Q: The site has an exposed aspartate in a short loop between a strand and a helix. What protein is it on, and what is the binder?

A: The target is a pyridoxamine 5'-phosphate oxidase family protein from a Streptomyces, and the binder is an antibody Fv. Every structure and binding effect described here is computed, not measured.

Q: Take these sequences, numbered sequentially along each chain, with HC for the heavy chain and LC for the light.

Target: MSRATVELPAGTRAFLTSPRTATLTTLRPDGTPHVTPVHFTFDATTGLVRVTTRAAARKARNVSAGGPAARVALCQADGFRWVTLEGRAAVTDDPACLAEAVRRYTARYRTAPPTPLDLVVVEIAVDRVLSLNL

Starting binder: VH: QVQLQQSGSEMARPGASVKLPCKASGDFLKFHNLHWVKQRHGHGPEWIGNIHPREGKTNYAEKFKNKVTLTVDRSSRTVYMHLSRLTSEDSAVYYCTRRDRYSPTTYWGQGTSLTVSS VL: DILMTQTPLSLPVSLGDQASISCRSSQNLLGLYGVNYLEWYLQRPGQSPKLLIYKVSNRASGVPDRFSGSGSGTDFTLKISRVEAEDLGIYYCFQRGVTPHTFGGGTKLEIK

Backbone model:
């Protein structure tokens, strides 16, 4: 199925360039939420969010377990300004995908992410954007 | 249910081009790179390259860069491998493969047997 | 390109035997972020390859615990503790840490 790229207003794009921590919400197998702070990158061209983490991390396991219907949400906030990026997610340890995630992370946060031996990337195909005061 | 569907056999003449499909079911448009592998009769497999279905980004082994182009048609959930300027050395079984998002396993198509002969 | 050399090329066994297959890489496989992306596949006649072991020693989903992988650096081993009839076929080691990804030449596990 074709998916259109999510278009972002200029204010939202500018807000997302700030290297802030966001929260990532994933669902446990029993449907209960899990929320933790993350660093992330967003590629507006493809609508892809990347979050580096460990394969053993709850967020990664929740995504791996979640099936085709599983959705995740990532929210970046600064006071009363916020944006939430929603979509379906998958986990990969593909070396090319890891390298791209590390490159983008380093560009955004001006330092390399942690790279443990079980490094994975949570990739989120954003299909819905919510925002306020941007 | 089959995760990756390939054609069974393809025939072509030397010098021609061919377009080999790999149709995915389930989570096609999500995130896993889809890889192609060549296996000539009596030989081990060779990695050709891959494509990220959402990004469209490709990587190729050097020996295949001028032989192979990978494309994606998201509406039909199909990745195509285009082979050009065919010779008898292109006769082989071609597999598409990807990793499962839910378990540590790898899906392989059944393979397409390409025969190039005059 | 990283050359993957398997030994033996053919391994005749009796059912119930232990089997051991060696894979040697032409350079250290300590790849991206210290991870060895070394895998083992089984290909039965007329079938596509099936993943057995990933990242040197981790069994893929549904793979019996009689299969184990080990090794580091340039030397890797697949062991089968008690060979069963379903284990017969050609085994390939494979590295996917460095482009191009490369397979070993194969080891045929067959009945004596």
């Amino acid at each position: 199925m074709s998916r259109a790229t999510v278009e972002l207003p200029a204010g939202t794009r500018a807000f997302l360039t700030s290297p802030r921590t966001a929260t990532l919400t994933t669902l446990r197998p029993d449907g209960t939420p899990h929320v933790t702070p993350v660093h992330f990158t967003f590629d507006a061209t493809t609508g892809l969010v990347r979050v580096t983490t460990r394969a053993a991390a709850r967020k990664a396991r929740n995504v791996s377990a979640g099936g085709p219907a599983a959705r995740v949400a990532l929210c970046q906030a600064d006071g009363f300004r916020w944006v939430t990026l929603e979509g379906r997610a998958a986990v990969t340890d593909d070396p090319a995908c890891l390298a791209e995630a590390v490159r983008r992370y380093t560009a955004r946060y001006r330092t390399a992410p942690p790279t443990p031996l079980d490094l994975v990337v949570v990739e989120i195909a954003v299909d819905r954007v919510l925002s306020l005061n941007l | 249910q089959v995760q990756l569907q390939q054609s069974g056999s393809e025939m072509a003449r030397p010098g021609a081009s061919v377009k080999l499909p790999c149709k995915a079911s389930g989570d096609f448009l999500k995130f896993h790179n889809l890889h192609w592998v060549k296996q000539r009769h009596g030989h081990g497999p060779e990695w050709i390259g891959n494509i990220h279905p959402r990004e469209g980004k490709t990587n190729y082994a050097e020996k295949f860069k001028n032989k192979v182009t990978l494309t994606v048609d998201r509406s039909s959930r199909t990745v195509y491998m285009h082979l050009s300027r065919l010779t008898s050395e292109d006769s082989a079984v071609y597999y598409c493969t990807r990793r499962d998002r839910y378990s540590p396993t790898t899906y392989w198509g059944q393979g397409t047997s390409l025969t190039v002969s005059s | 390109d990283i050359l993957m050399t398997q030994t033996p090329l053919s391994l005749p066994v009796s059912l119930g035997d232990q089997a051991s297959i060696s894979c040697r890489s032409s350079q250290n496989l300590l790849g991206l972020y210290g991870v060895n992306y070394l895998e083992w596949y089984l290909q039965r006649p007329g079938q596509s390859p099936k993943l057995l072991i990933y990242k040197v020693s981790n069994r893929a989903s549904g793979v019996p615990d009689r299969f184990s992988g080990s090794g580091s650096g340039t030397d890797f081993t697949l062991k089968i503790s008690r060979v069963e009839a379903e284990d017969l076929g050609i085994y390939y080691c494979f590295q996917r840490g460095v482009t191009p990804h490369t397979f070993g030449g194969g080891t045929k596990l067959e009945i004596k």

Does HC K30Y + LC G34T + LC Y37F + LC G97D make a better or a worse binder?

A: A far worse one, by prediction. LC Tyr37 originally hydrogen-bonds to the backbone of that aspartate, target Asp93, and packs against Pro95. The new design cannot be placed reliably, so contacts cannot identify the cause.

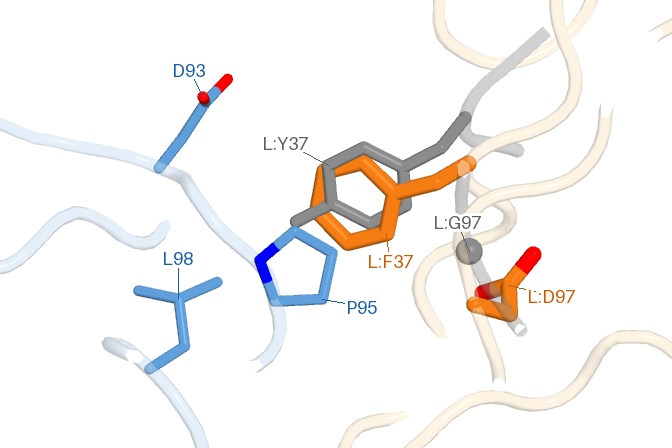
LC Y37F and LC G97D by target Asp93, Pro95 and Leu98, with old side chains gray, new ones orange and the target's blue. The close-ups each come from a single predicted structure, whose polar contacts are dashed; only those that persist from model to model count as bonds in the text.

Q: How does HC L29K + HC R101K + HC Y102R + LC R96S alter recognition?

A: Predicted recognition worsens greatly, again with no trustworthy pose. The replaced HC Arg101 hydrogen-bonds to the target backbone at Gly67 and Ala89, and LC Arg96 pairs with target Asp93. The starting design stays.

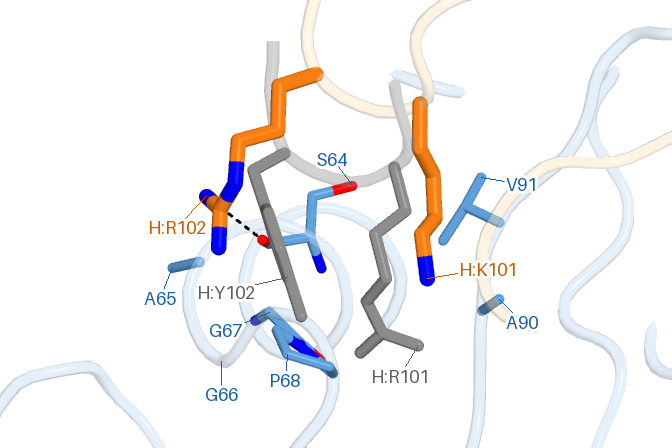
HC Y102R and HC R101K near target Gly67, Pro68 and Ala90.

Q: Is HC F28D + LC Y33F enhancing, neutral or detrimental for affinity?

A: Strongly enhancing in the model, and both carry forward. LC Phe33 keeps the tyrosine's contacts with target Val102, Thr115 and Leu119 and adds Leu98 and Ala99. This greasy patch plausibly prefers a ring without a hydroxyl. HC residue 28 makes no lasting contact either way, but may share the credit. The gain comes despite LC Leu32 losing packing and LC Arg96 its salt bridge.

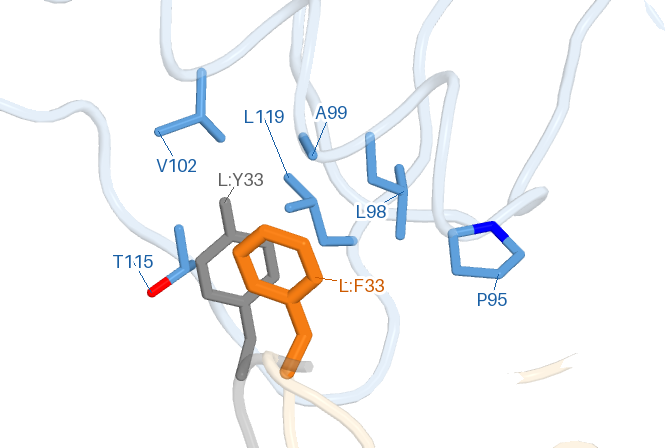
LC Y33F among target Leu98, Ala99, Val102, Thr115 and Leu119.

Q: Is the binder better or worse with HC F31M + HC R54Q + HC T58I + HC R101V?

A: Better, as predicted, and this becomes the best design so far. HC Met31 covers target Ala89, Ala90 and Ala125, while HC Gln54 preserves the arginine's hydrogen bond to the Thr46 backbone. HC Val101 gives up a salt bridge to target Glu123 and rests on Thr92 and Asp93; HC Ile58 stays clear. The pose shifts, letting HC His52 hydrogen-bond to Glu123 and HC Asn33 to Asp94. Smaller side chains may permit this reseating.

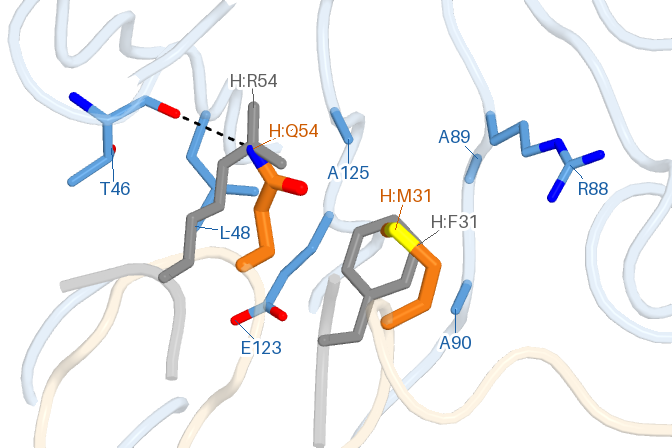
HC F31M and HC R54Q near target Thr46, Ala89, Ala90 and Ala125.

Q: What does HC K57R + LC Y37F do to recognition?

A: Predicted recognition is essentially unchanged, and neither is kept. HC Arg57 gains a salt bridge with target Glu100 but approaches Arg104, so attraction and repulsion may cancel. LC Phe37 packs against target Pro95 just as the tyrosine does.

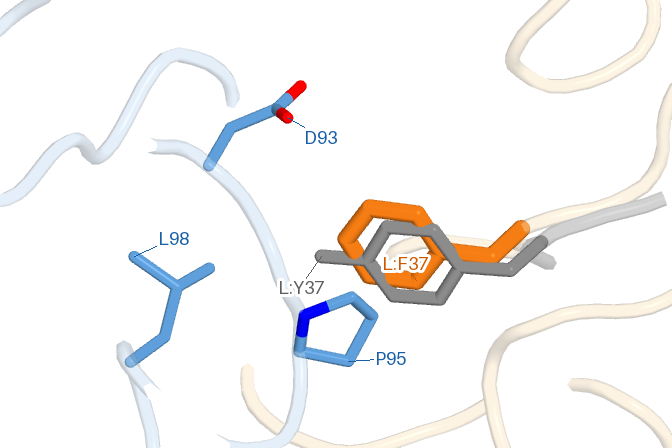
LC Y37F beside target Asp93, Pro95 and Leu98.

Q: How would you classify LC L30Q + LC Y37F?

A: Neutral for predicted affinity, and not adopted. LC residue 30 stays off the target, and either ring at LC position 37 meets Pro95, suggesting the hydroxyl is dispensable in this pose.

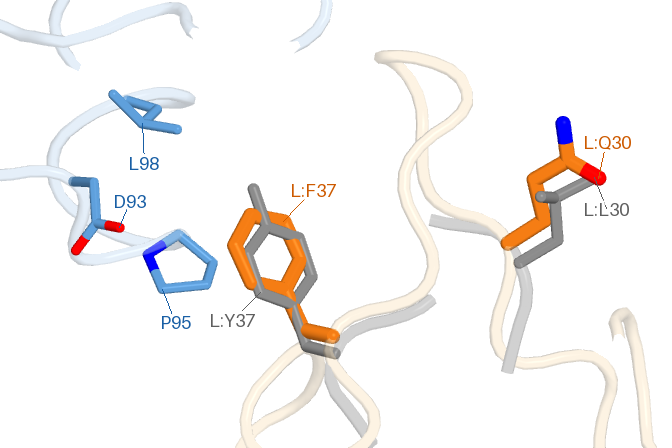
LC Y37F and LC L30Q with target Asp93, Pro95 and Leu98.

Q: Does HC M31W + HC H52M give a better or a worse binder?

A: A much worse one in the prediction. HC Trp31 loses methionine's hold on the target's strand alanines, perhaps through bulk. HC Met52 cannot reproduce histidine's hydrogen bond to target Glu123, and HC Gln54 also lets go of Thr46.

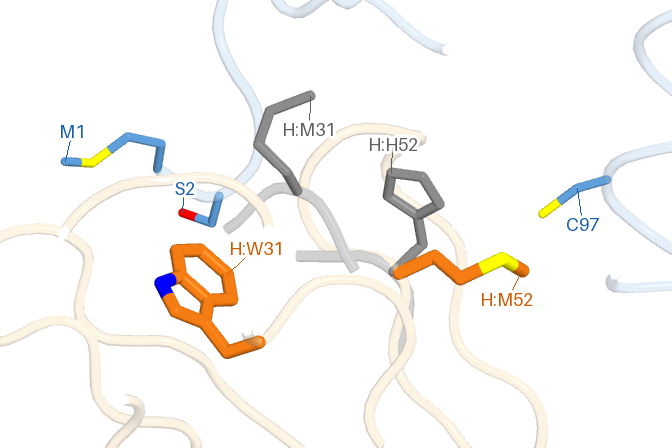
HC M31W and HC H52M near target Met1, Ser2 and Cys97, with the old binder overlaid on the new pose.

Q: How does recognition respond to HC Q54R + LC F33R?

A: It is predicted to worsen. LC Arg33 abandons target Leu98, Val102 and Thr115, a surface with little to offer a charge. HC Arg54 loses the Thr46 backbone bond and only grazes target Arg3 and Leu48.

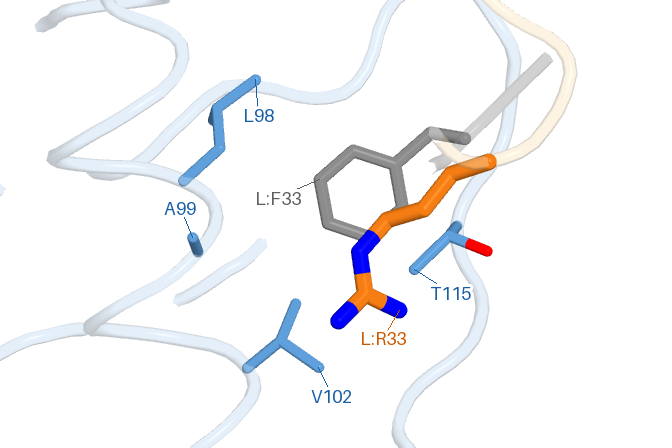
LC F33R by target Leu98, Ala99, Val102 and Thr115.

Q: Where does HC D28N + HC Y102L + LC F33L + LC G97R fall for affinity?

A: Detrimental, as computed. In the best design so far, HC Asp28 forms a salt bridge with target Arg88, which neutral asparagine cannot keep. HC Leu102 loses tyrosine's hydrogen bond to the target's Ala55 backbone, LC Leu33 trades Val102 for Leu119, and LC Arg97 only brushes Pro95. These effects cannot be separated.

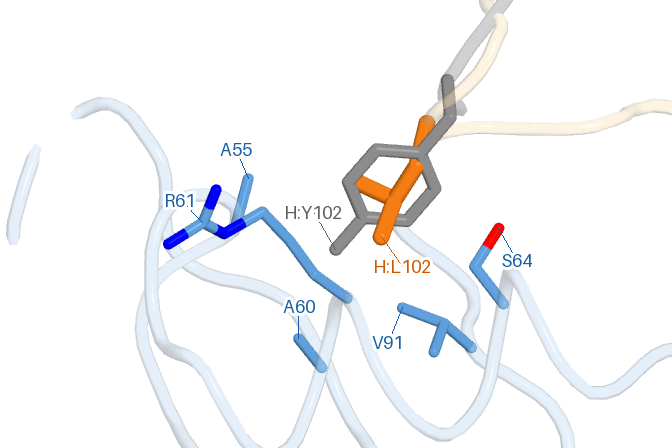
HC Y102L among target Ala55, Ala60, Arg61, Ser64 and Val91.

Q: Better or worse with HC Q54R + HC E55S + HC R99Y + HC Y102N?

A: Worse, the model says. HC Ser55 loses glutamate's salt bridge to target Arg50, though it also sheds repulsion from Asp43 and Glu100. HC Asn102 retreats from tyrosine's broad contact to target Ser64 alone, and HC Tyr99 hardly reaches Asp93. HC Arg54 bonds to the target backbone at Thr46 and Val126, so extra hydrogen bonds do not guarantee improvement.

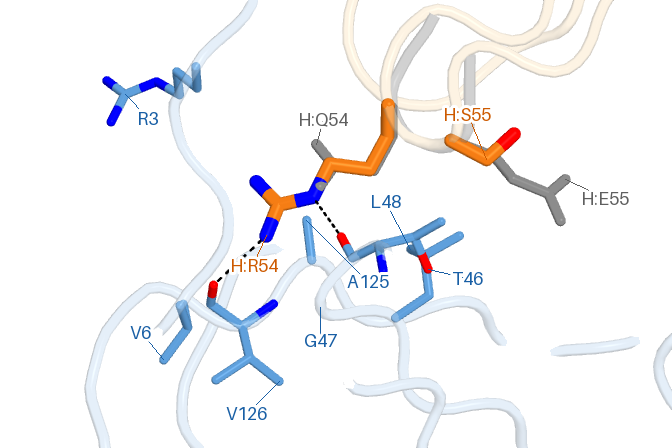
HC Q54R and HC E55S near target Thr46, Leu48, Ala125 and Val126.

Q: How does HC G26I + HC Y102H affect recognition?

A: Predicted recognition stays comparable, and neither is retained. HC His102, also a polar ring, reproduces tyrosine's contacts and adds a hydrogen bond to target Ser64. HC Ile26, like the glycine, only skims target Pro68.

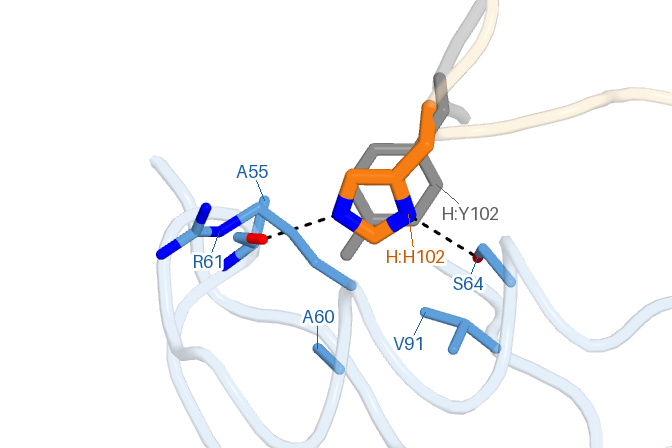
HC Y102H with target Ala55, Ala60, Arg61, Ser64 and Val91.

Q: Classify HC H52Y + HC E55S + LC F33V + LC R96H.

A: Strongly detrimental to predicted affinity. The pose shifts, and HC Tyr52 bonds to target Asp94 instead of Glu123. HC Ser55 and LC His96 lose salt bridges to target Arg50 and Asp93, respectively. LC Val33 slips from the helix toward target Thr115, Pro116 and Leu119, perhaps too short to span the patch.

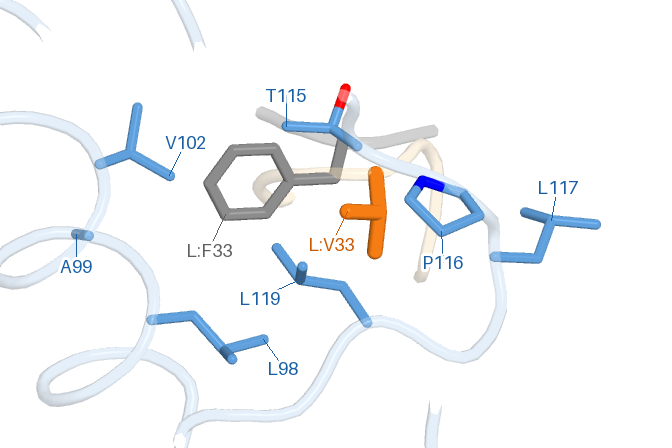
LC F33V near target Leu98, Val102, Thr115, Pro116 and Leu119.

Q: What kind of binder results from HC M31L + HC N33G + HC Y102M + LC R96D?

A: A far worse predicted binder, with a shifted pose. HC Leu31 leaves the strand alanines, HC Gly33 loses the bond to target Asp94, and HC Met102 loses the one to Ala55. LC Asp96 replaces the positive partner of target Asp93 with a negative charge, which is probably unfavorable.

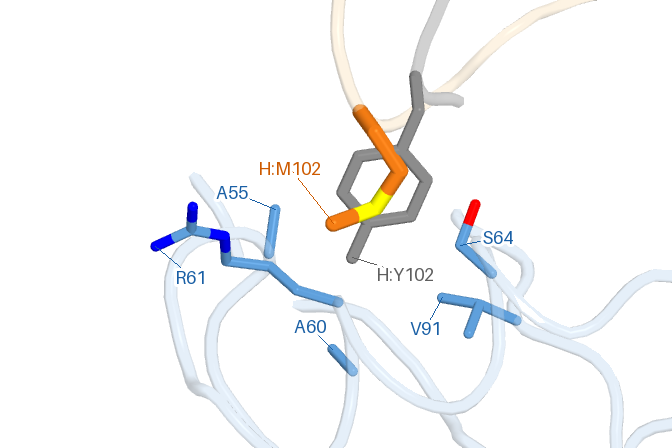
HC Y102M by target Ala55, Ala60, Arg61 and Ser64.

Q: How does HC E55A + HC K57R + HC Y102S + LC Y37F alter recognition?

A: Predicted recognition improves, making this the best design so far. HC Ala55 gives up the bridge to target Arg50 but removes an acid near Asp43 and Glu100. HC Arg57 pairs with Glu100 and packs on Ala96, despite nearby Arg50. LC Phe37 stays on Pro95, while HC Ser102 surrenders nearly all of tyrosine's contacts.

HC K57R + LC Y37F is neutral alone, so the gain seems to need HC E55A, HC Y102S or both. Charge relief may contribute, although serine at HC position 55 does not rescue earlier designs.

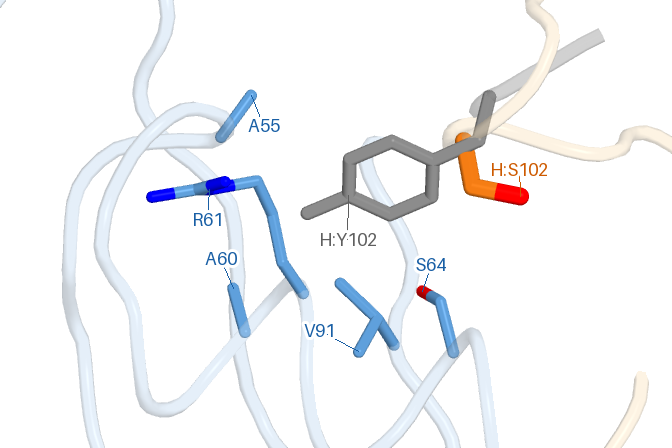
HC Y102S near target Ala55, Ala60, Arg61, Ser64 and Val91.

Q: Is HC Q54R + HC A55S + HC R99Y + HC S102T enhancing, neutral or detrimental?

A: Heavily detrimental in the prediction. HC Arg54 swaps the Thr46 backbone bond for a salt bridge to target Glu123, and HC Ser55 has no stable contact. HC Tyr99 gains packing on target Asp93 and HC Thr102 bonds to Ser64, but HC Asp27, Asn33 and Arg57 lose packing. The contacts do not fully explain so large a fall.

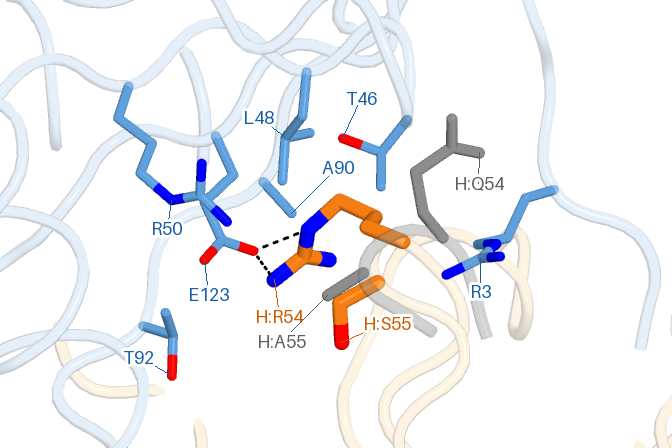
HC Q54R and HC A55S near target Thr46, Leu48, Arg50 and Glu123.

Q: Does HC H32Y + HC L34I + HC R99Y + HC V101I make a better or a worse binder?

A: Neither; predicted binding stays comparable, and none is kept. HC Ile101 holds target Val91 and Asp93 but loses Thr92. The other substitutions lie at the fringe or off the interface, which may explain the tolerance.

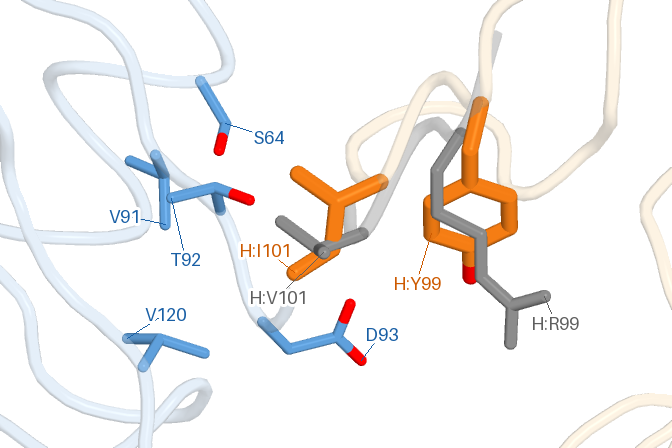
HC V101I and HC R99Y near target Val91, Thr92 and Asp93.

Q: Which design is best overall?

A: The one completed by HC E55A + HC K57R + HC Y102S + LC Y37F. It has a confidently modelled interface and far better predicted binding than the start.

Final binder: VH: QVQLQQSGSEMARPGASVKLPCKASGDDLKMHNLHWVKQRHGHGPEWIGNIHPQAGRINYAEKFKNKVTLTVDRSSRTVYMHLSRLTSEDSAVYYCTRRDVSSPTTYWGQGTSLTVSS VL: DILMTQTPLSLPVSLGDQASISCRSSQNLLGLFGVNFLEWYLQRPGQSPKLLIYKVSNRASGVPDRFSGSGSGTDFTLKISRVEAEDLGIYYCFQRGVTPHTFGGGTKLEIK

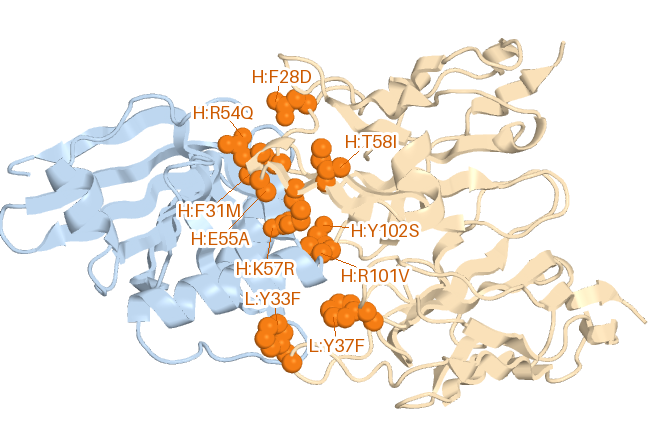
The final complex, target pale blue and binder pale orange, with side chains that differ from the start as orange spheres.

Q: What does this target want from a binder?

A: Since substitutions come in groups, individual preferences are inferences. The predictions favor nonpolar cover at two patches: LC Phe33 on the target helix at Leu98, Ala99 and Val102, and flexible HC Met31 across Ala89, Ala90 and Ala125. An aromatic ring at LC position 37 covers Pro95, and valine or isoleucine at HC position 101 covers Val91.

Around these, they favor HC His52 bonding to target Glu123 and HC Gln54 to the Thr46 backbone. Charges pair up, with HC Asp27 and Asp28 facing target Arg88, HC Arg57 facing Glu100, and LC Arg96 facing Asp93. HC positions 55 and 102 can be small.

The predictions argue against shrinking or charging LC Phe33, replacing HC Met31, HC His52 or LC Arg96, and restoring arginine at HC position 54.